The target is a DNA polymerase III delta subunit-like C-terminal domain-containing protein from Candidatus Portnoybacteria, or possibly one domain of it: MFIYQWRNLLQLKDLMARRVPYGALAKRSMLHPFVVRKTVAQLNDFSLEVLKKNYQFWQDLELVVKSGAVDAKQALVNAVLTI

The starting design is a 71-residue minibinder: SIAELKKEGEKAVDEYMDYIKRTSDRMNELEGSEDEDDMEELFNLQREQLKLSAKIVSLREQLKEAIKAAQ

A model of the two together, with the target as the first chain:
């Protein structure tokens, strides 16, 4: 359920904002160099705010699903429709 | 309207869940491969999942704003 790409995007955006050079990103993030290259190419598509909101939403959803109270679809419907 | 956003939200959830159902086996087969074509395919599948997941969160944020504006 949890989408790892939101975490990867946020992590890499933060490292680059901290001036970590491109050549060190794979080691610092512990991501495969292929994943770093493809993910960095996507970074300009998302503001930091969008990345934070998506990461928080999907992380929270994973915790609800792992608690065993509802299945994944029901958790998503509830999260969207009950505000 | 709030009703329209709820309907769009339900549709976005259905599309996301359908996508996962259709692709999860293939994503699992590709996981961990060092073959560059396999890694590219996995990334493309995950990128589409990302777009669908972002749509859900975007609609949720719009619904929150619509409800707040109605108060």
């Amino acid at each position: 359920m949890f989408i790892y790409q939101w975490r990867n995007l946020l992590q890499l955006k933060d490292l680059m904002a901290r001036r970590v050079p491109y050549g060190a990103l794979a080691k610092r993030s512990m991501l495969h160099p292929f994943v770093v290259r493809k993910t960095v190419a996507q970074l300009n598509d998302f503001s930091l705010e969008v990345l934070k909101k998506n990461y928080q939403f999907w992380q929270d959803l994973e915790l609800v699903v792992k608690s065993g109270a509802v299945d994944a679809k029901q958790a998503l419907v509830n999260a969207v429709l009950t505000i | 309207s709030i009703a329209e956003l709820k309907k769009e939200g339900e549709k976005a959830v259905d599309e996301y869940m359908d996508y996962i159902k259709r692709t999860s086996d293939r994503m699992n087969e590709l996981e961990g491969s060092e073959d560059e074509d396999d890694m590219e395919e996995l990334f493309n599948l995950q990128r589409e999942q990302l777009k669908l997941s972002a749509k859900i969160v975007s609609l949720r944020e719009q619904l929150k704003e619509a409800i707040k504006a109605a108060q």

The site is mostly helical. The binder's first helix lies against target Met1, Lys73, Leu76 and Leu81. Its second helix runs from target Phe34 and Lys38, across a hydrophobic stretch that includes Trp6, Phe57 and Trp58, to Ile83. All structures and outcomes here are computed predictions, untested by experiment. Each variant edits the parent sequence, meaning the best binder design so far, and is compared with it.

For binding to the target, is the p.Leu50Ile + p.Arg60Pro variant an upgrade or a downgrade?

Prediction: A downgrade. Binder Ile50 keeps leucine's contacts with target Gln5, Trp6 and Phe46 but misses Leu9. Binder Arg60 lies against target Phe57 and Val80 and hydrogen-bonds to the Ala79 backbone, whereas proline only grazes that area. Proline may also distort the second helix, though either edit could contribute.

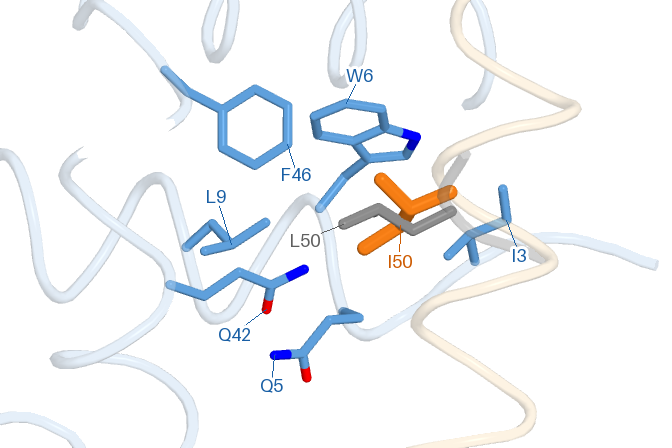
The p.Leu50Ile edit, with the old side chain gray, the new one orange, and target residues including Trp6, Leu9 and Phe46 blue. Each close-up shows one of several predicted models, with close polar atoms joined by dashes; a bond that most other predictions lack is treated as absent in the text.

Please excuse the basic question, but what does p.Leu50Met + p.Val57Trp do to predicted affinity for the target?

Prediction: Reduces it greatly. Binder Met50 retains leucine's partners. At binder position 57, tryptophan trades valine's contact with target Trp58 for one with Lys53, and neighbouring binder Ile56 loses target Phe57. The large ring may not fit where valine does, although methionine's flexibility could also cost something.

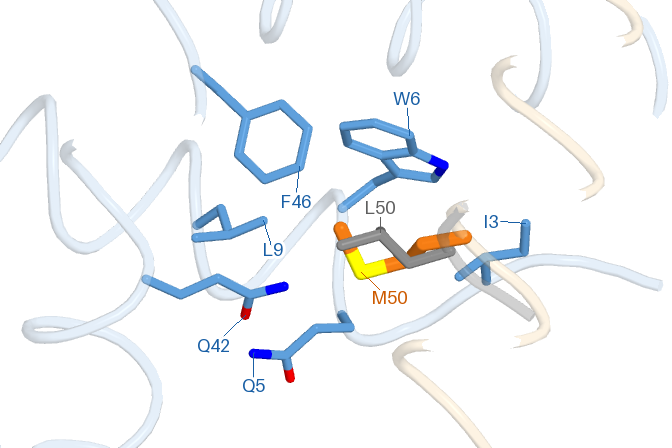
The p.Leu50Met edit beside target Gln5, Trp6, Leu9 and Phe46.

Is modelled binding to the target diminished in the p.Met17Phe + p.Arg47Ser variant?

Prediction: No; it is enhanced. In the first helix, Phe17 keeps methionine's contacts with target Met1, Lys73 and Leu76 and adds Ala72. In the second, Ser47 hydrogen-bonds to target Gln42, which arginine only brushes. Broader packing, the new bond or both may help. Both edits enter the parent sequence.

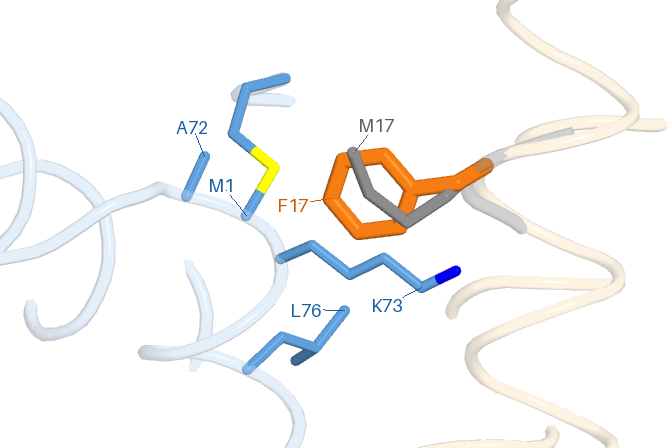
The p.Met17Phe edit with target Met1, Ala72, Lys73 and Leu76.

Is p.Glu10Phe + p.Glu61Arg expected to be an upgrade or a downgrade for binding?

Prediction: A downgrade. Binder Phe10 adds target Val80 to glutamate's contact with Leu81, but binder Arg60 loses that same valine. Binder Glu61 forms a salt bridge with target Lys53, and arginine puts a positive charge beside that lysine instead. The repulsion plausibly outweighs any added packing.

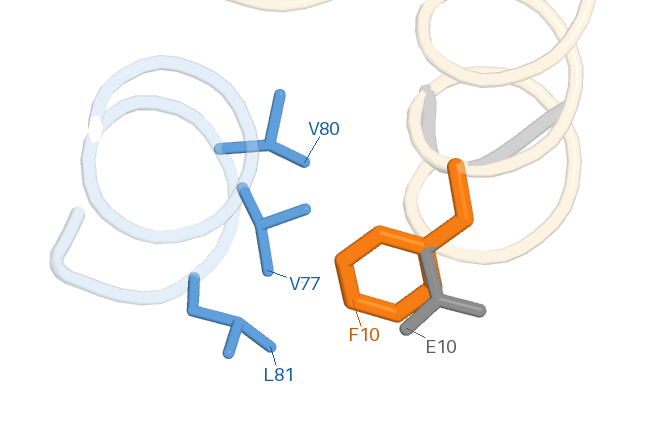
The p.Glu10Phe edit near target Val77, Val80 and Leu81.

What does p.Glu36Phe + p.Ser47Gln do to computed affinity?

Prediction: Leaves it about the same. Early in the second helix, residue 36 rests against target Phe34 as either glutamate or phenylalanine. Binder Gln47 preserves serine's hydrogen bond to target Gln42. Each replacement seems to do its predecessor's job, and neither is carried forward.

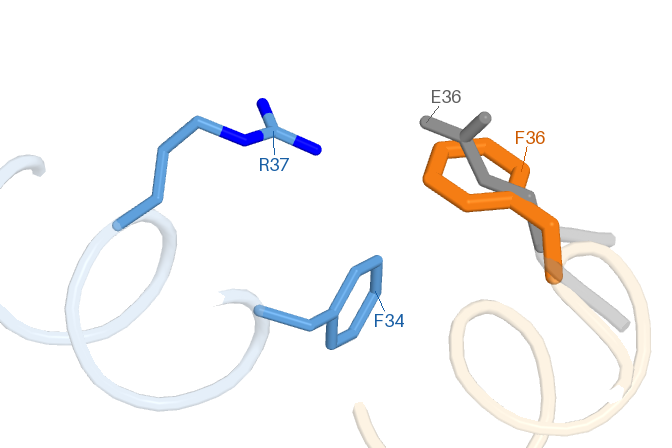
The p.Glu36Phe edit beside target Phe34 and Arg37.

Is predicted binding diminished in the p.Ala3Pro + p.Gly9Leu variant?

Prediction: No, it is essentially unchanged. Binder position 3, near the start of the first helix, makes no lasting target contact either way. Binder Leu9 reaches target Val80 and Leu81, where glycine hardly makes contact, but binder Lys6 loses target Leu81 and binder Val13 loses target Val77. Gains and losses may cancel, and the parent sequence stays.

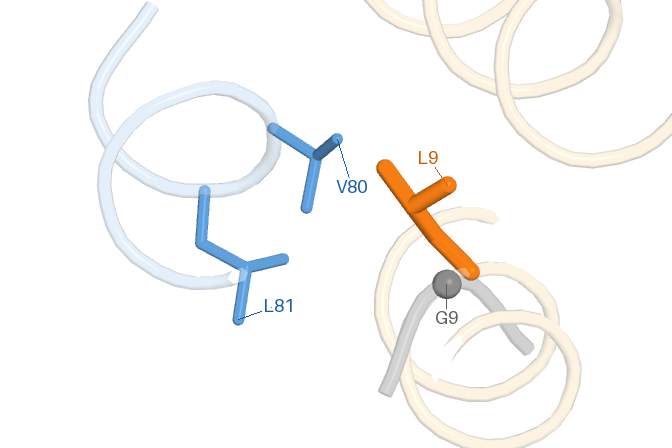
The p.Gly9Leu edit with target Val80 and Leu81.

For binding to the target, is the p.Val13Ile + p.Gln46Lys variant an upgrade or a downgrade?

Prediction: An upgrade. In the first helix, Val13 touches target Leu76 and Val77; isoleucine, one carbon larger, also reaches Lys73, Val80 and Leu81. Binder position 46 has no stable target contact before or after. Fuller coverage of this largely hydrophobic patch is a reasonable explanation, but neither edit is tried alone. Both join the parent sequence.

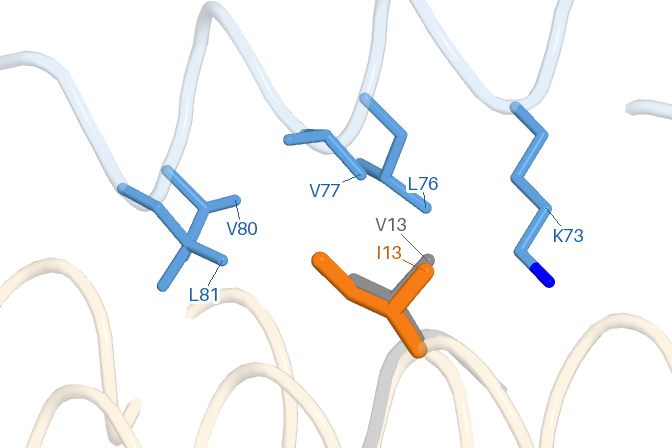
The p.Val13Ile edit among target Lys73, Leu76, Val77, Val80 and Leu81.

What is p.Ile56Met + p.Val57Asn expected to do to affinity?

Prediction: Reduces it sharply. Binder Met56 keeps isoleucine's contacts with target Trp58 and Leu76. Binder Asn57 still meets target Asn54 and Phe57 but loses valine's contact with Trp58. A polar amide probably suits this aromatic surface poorly, though the neighbouring edit may share the blame.

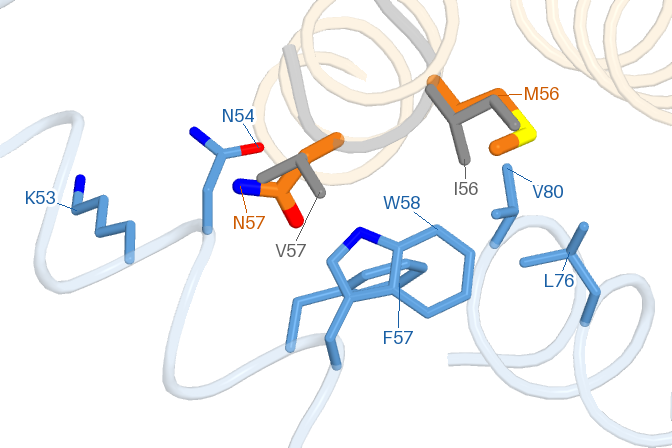
The p.Ile56Met + p.Val57Asn edits near target Asn54, Phe57, Trp58 and Leu76.

Does modelled binding diminish with p.Asp14Gln + p.Met39Arg?

Prediction: No, it holds about level. Binder Gln14 replaces aspartate's salt bridge to target Lys73 with a hydrogen bond. Binder Arg39 lies against target His32 and Phe34 as methionine does and hydrogen-bonds to the histidine, while binder Glu34 loses its own bond there. These look like even exchanges, and neither edit is kept.

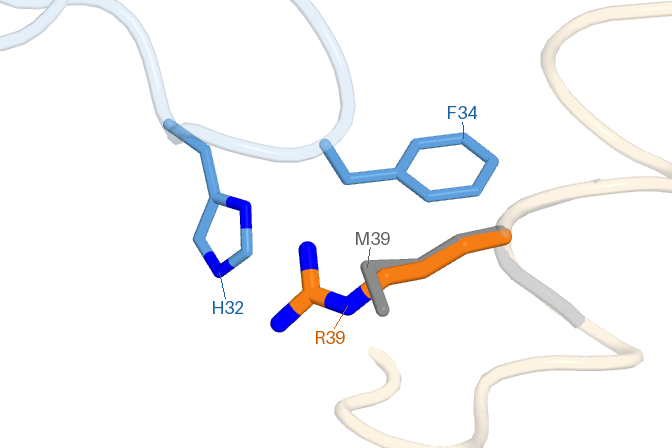
The p.Met39Arg edit beside target His32 and Phe34.

Does p.Tyr16Lys + p.Ile20Leu upgrade or downgrade predicted binding?

Prediction: A large downgrade. In the first helix, Tyr16 rests against target Ile3 and Trp58 and hydrogen-bonds to the Met1 backbone; lysine sustains none of this. Binder residue 20 shifts from target Met1 to Phe2, and binder Glu10 and Ile13 both lose target Leu81. Removing a ring that both packs and bonds is a likely cost, although its effect is not isolated.

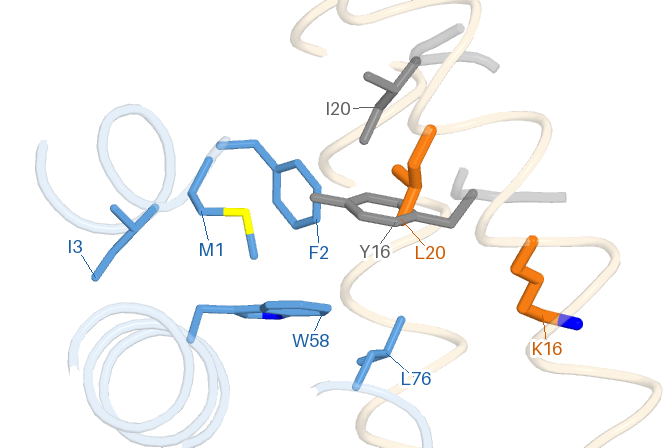
The p.Tyr16Lys + p.Ile20Leu edits with target Met1, Phe2, Ile3 and Trp58.

What does p.Lys6Ile + p.Val57Pro do to modelled affinity?

Prediction: Reduces it greatly. Binder position 6 only skims target Leu81 with either side chain. Binder Pro57 keeps target Phe57 but gives up valine's contacts with Asn54 and Trp58, and the salt bridge from binder Glu61 to target Lys53 disappears. Proline cannot donate a backbone hydrogen bond, so it may disturb the second helix as well as the packing.

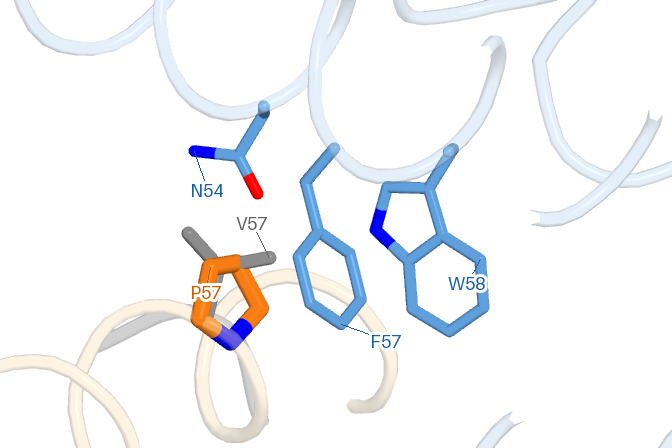
The p.Val57Pro edit near target Asn54, Phe57 and Trp58.

Is computed binding diminished in the p.Gly9Tyr + p.Glu40Lys variant?

Prediction: Yes, diminished. Unlike glycine, binder Tyr9 presses against target Leu76 and Val80 and hydrogen-bonds to the Leu76 backbone. However, binder Ile13 loses target Val80 and Leu81, which suggests crowding. Binder Lys40 still touches target Phe34 but forfeits glutamate's salt bridge to Lys38. Either change could account for the decline.

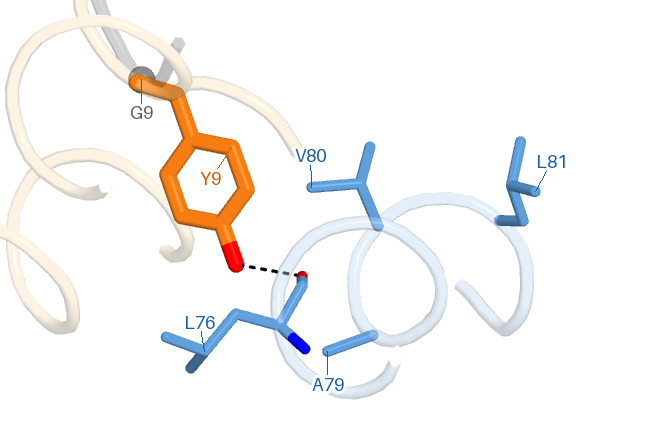
The p.Gly9Tyr edit among target Leu76, Ala79, Val80 and Leu81.

For binding to the target, is the p.Glu10Lys + p.Ile56Tyr variant an upgrade or a downgrade?

Prediction: A downgrade. Binder residue 10 stays against target Leu81 despite its reversed charge. Binder Tyr56 adds target Phe57, Val80 and a hydrogen bond to the Leu76 backbone to isoleucine's contacts. Meanwhile, binder Ile13 loses target Val80 and Leu81, and binder Tyr16 loses its bond to target Met1. The bulky ring may gain its contacts at the first helix's expense.

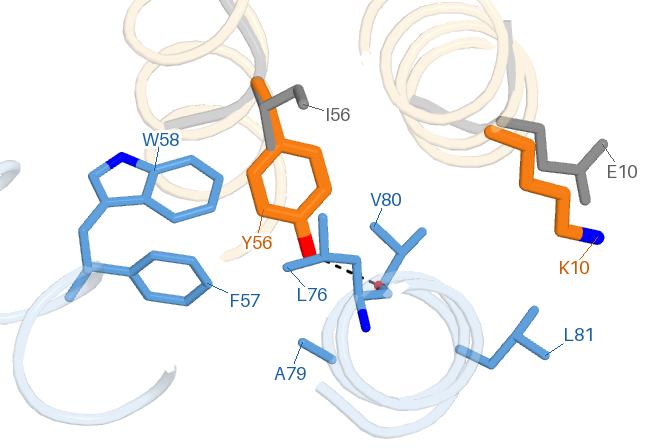
The p.Glu10Lys + p.Ile56Tyr edits with target Phe57, Trp58, Leu76, Val80 and Leu81.

How does p.Glu40Arg + p.Phe43Trp affect predicted affinity?

Prediction: Leaves it much as it is. Binder Arg40 lacks glutamate's salt bridge to target Lys38 and scarcely reaches Phe34. Binder Trp43 keeps phenylalanine's contacts with target Gln5, Lys38 and Gln42 and extends to Phe34 and Thr39, while binder Ser47 loses its hydrogen bond. Wider packing may offset the lost polar contacts. The parent sequence stays.

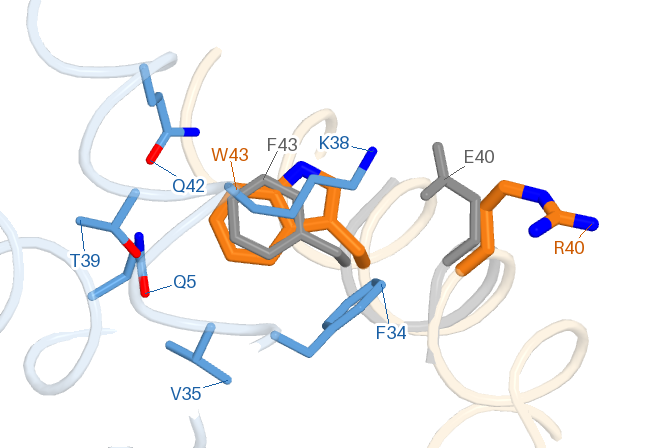
The p.Glu40Arg + p.Phe43Trp edits beside target Gln5, Phe34, Lys38, Thr39 and Gln42.

Is binding expected to diminish in the p.Leu50Phe + p.Arg60Tyr variant?

Prediction: Yes, severely. Binder Phe50 has the same partners as leucine. Binder Tyr60 keeps target Phe57 and Val80 and adds Ile83, but lacks arginine's hydrogen bond to the Ala79 backbone. Binder Ile13, Tyr16 and Phe43 also lose contacts, so the rigid rings may change how the helices sit. Their separate effects are unknown.

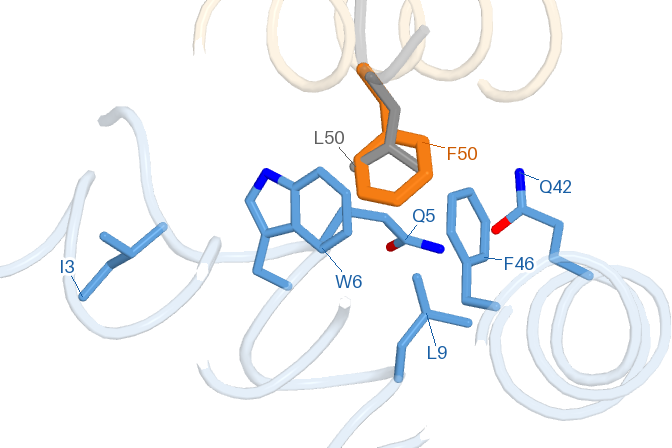
The p.Leu50Phe edit among target Gln5, Trp6, Leu9 and Phe46.

Is p.Phe17Met + p.Gln62Lys an upgrade or a downgrade for modelled binding?

Prediction: Neither; a sideways move. Restoring methionine at binder position 17 drops target Ala72 and Leu76, keeps Lys73 and picks up Met1. Binder position 62 has no persistent target contact in either form. Phenylalanine thus appears dispensable here, which cautions against crediting it alone for the earlier gain. Neither edit is adopted.

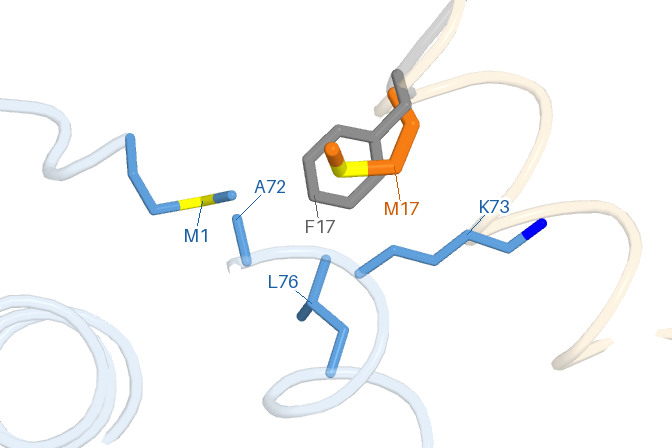
The p.Phe17Met edit near target Met1, Ala72, Lys73 and Leu76.

What does p.Ile56Gln + p.Leu63Gly do to computed affinity?

Prediction: Reduces it. Binder Gln56 still meets target Trp58 and Leu76, but brings a polar group to isoleucine's hydrophobic setting. Binder Gly63 nearly abandons leucine's contact with target Ile83, and glycine tends to loosen helices. Binder Val57 also loses target Trp58, so both edits may weaken packing along this end of the second helix.

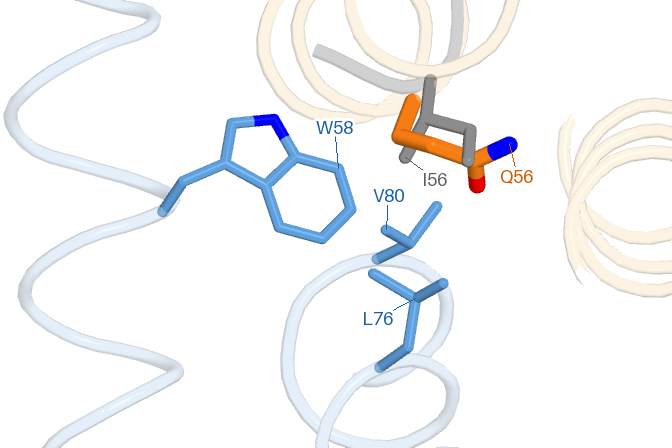
The p.Ile56Gln edit with target Trp58, Leu76 and Val80.

Is predicted binding diminished in the p.Glu34Ser + p.Leu50Lys variant?

Prediction: Yes, diminished. In the binder's loop, Ser34 loses glutamate's hydrogen bond to target His32. Binder Lys50 touches target Gln5, Trp6, Leu9 and Phe46 just as leucine does, but a charge is probably costly in that mostly nonpolar pocket. Either edit could be responsible.

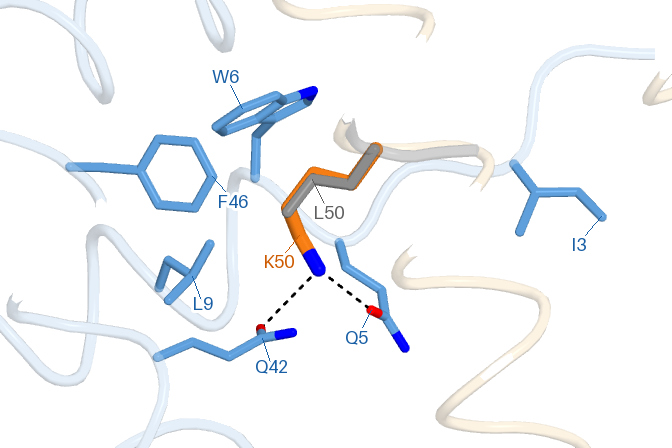
The p.Leu50Lys edit beside target Gln5, Trp6, Leu9 and Phe46.

The best design overall carries p.Val13Ile + p.Met17Phe + p.Gln46Lys + p.Arg47Ser. Its interface is confidently modelled, and it is predicted to bind better than the starting design.

Its sequence is: SIAELKKEGEKAIDEYFDYIKRTSDRMNELEGSEDEDDMEELFNLKSEQLKLSAKIVSLREQLKEAIKAAQ

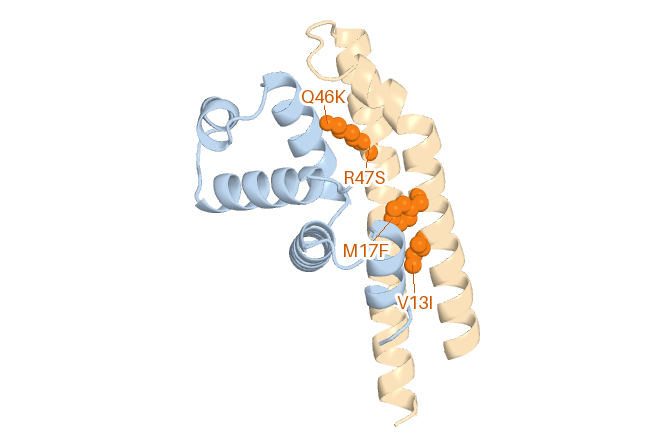
The whole final complex, with the target pale blue, the binder pale orange and the side chains that differ from the start as orange spheres.

For this target, the predictions favor closely fitted hydrophobic side chains with polar contacts around them. On the binder's first helix, that means Ile13 over target Leu76, Val77, Val80 and Leu81, and Tyr16 against target Ile3, Trp58 and the Met1 backbone. On the second, it means Leu50 in the pocket of target Trp6, Leu9 and Phe46, compact Ile56 and Val57 beside target Trp58, and Leu63 against target Ile83. Every variant replacing binder Leu50 or Ile56 fares worse, and every one replacing Val57 fares far worse, although paired edits leave each individual preference an inference.

Around that core, the predictions favor binder Arg60 bonding to the backbone of target Ala79, a hydrogen-bonding serine or glutamine at 47 facing target Gln42, and glutamates at 40 and 61 opposite target Lys38 and Lys53. Binder positions 14, 17, 36, 39 and 43 appear more tolerant when the replacement keeps comparable contacts. The predictions disfavor proline or glycine in the second helix's binding face, polar or charged groups in the hydrophobic core, and a positive charge beside target Lys53. They also disfavor large rings at binder positions 9, 50, 56 and 57, which tend to come with contacts lost elsewhere.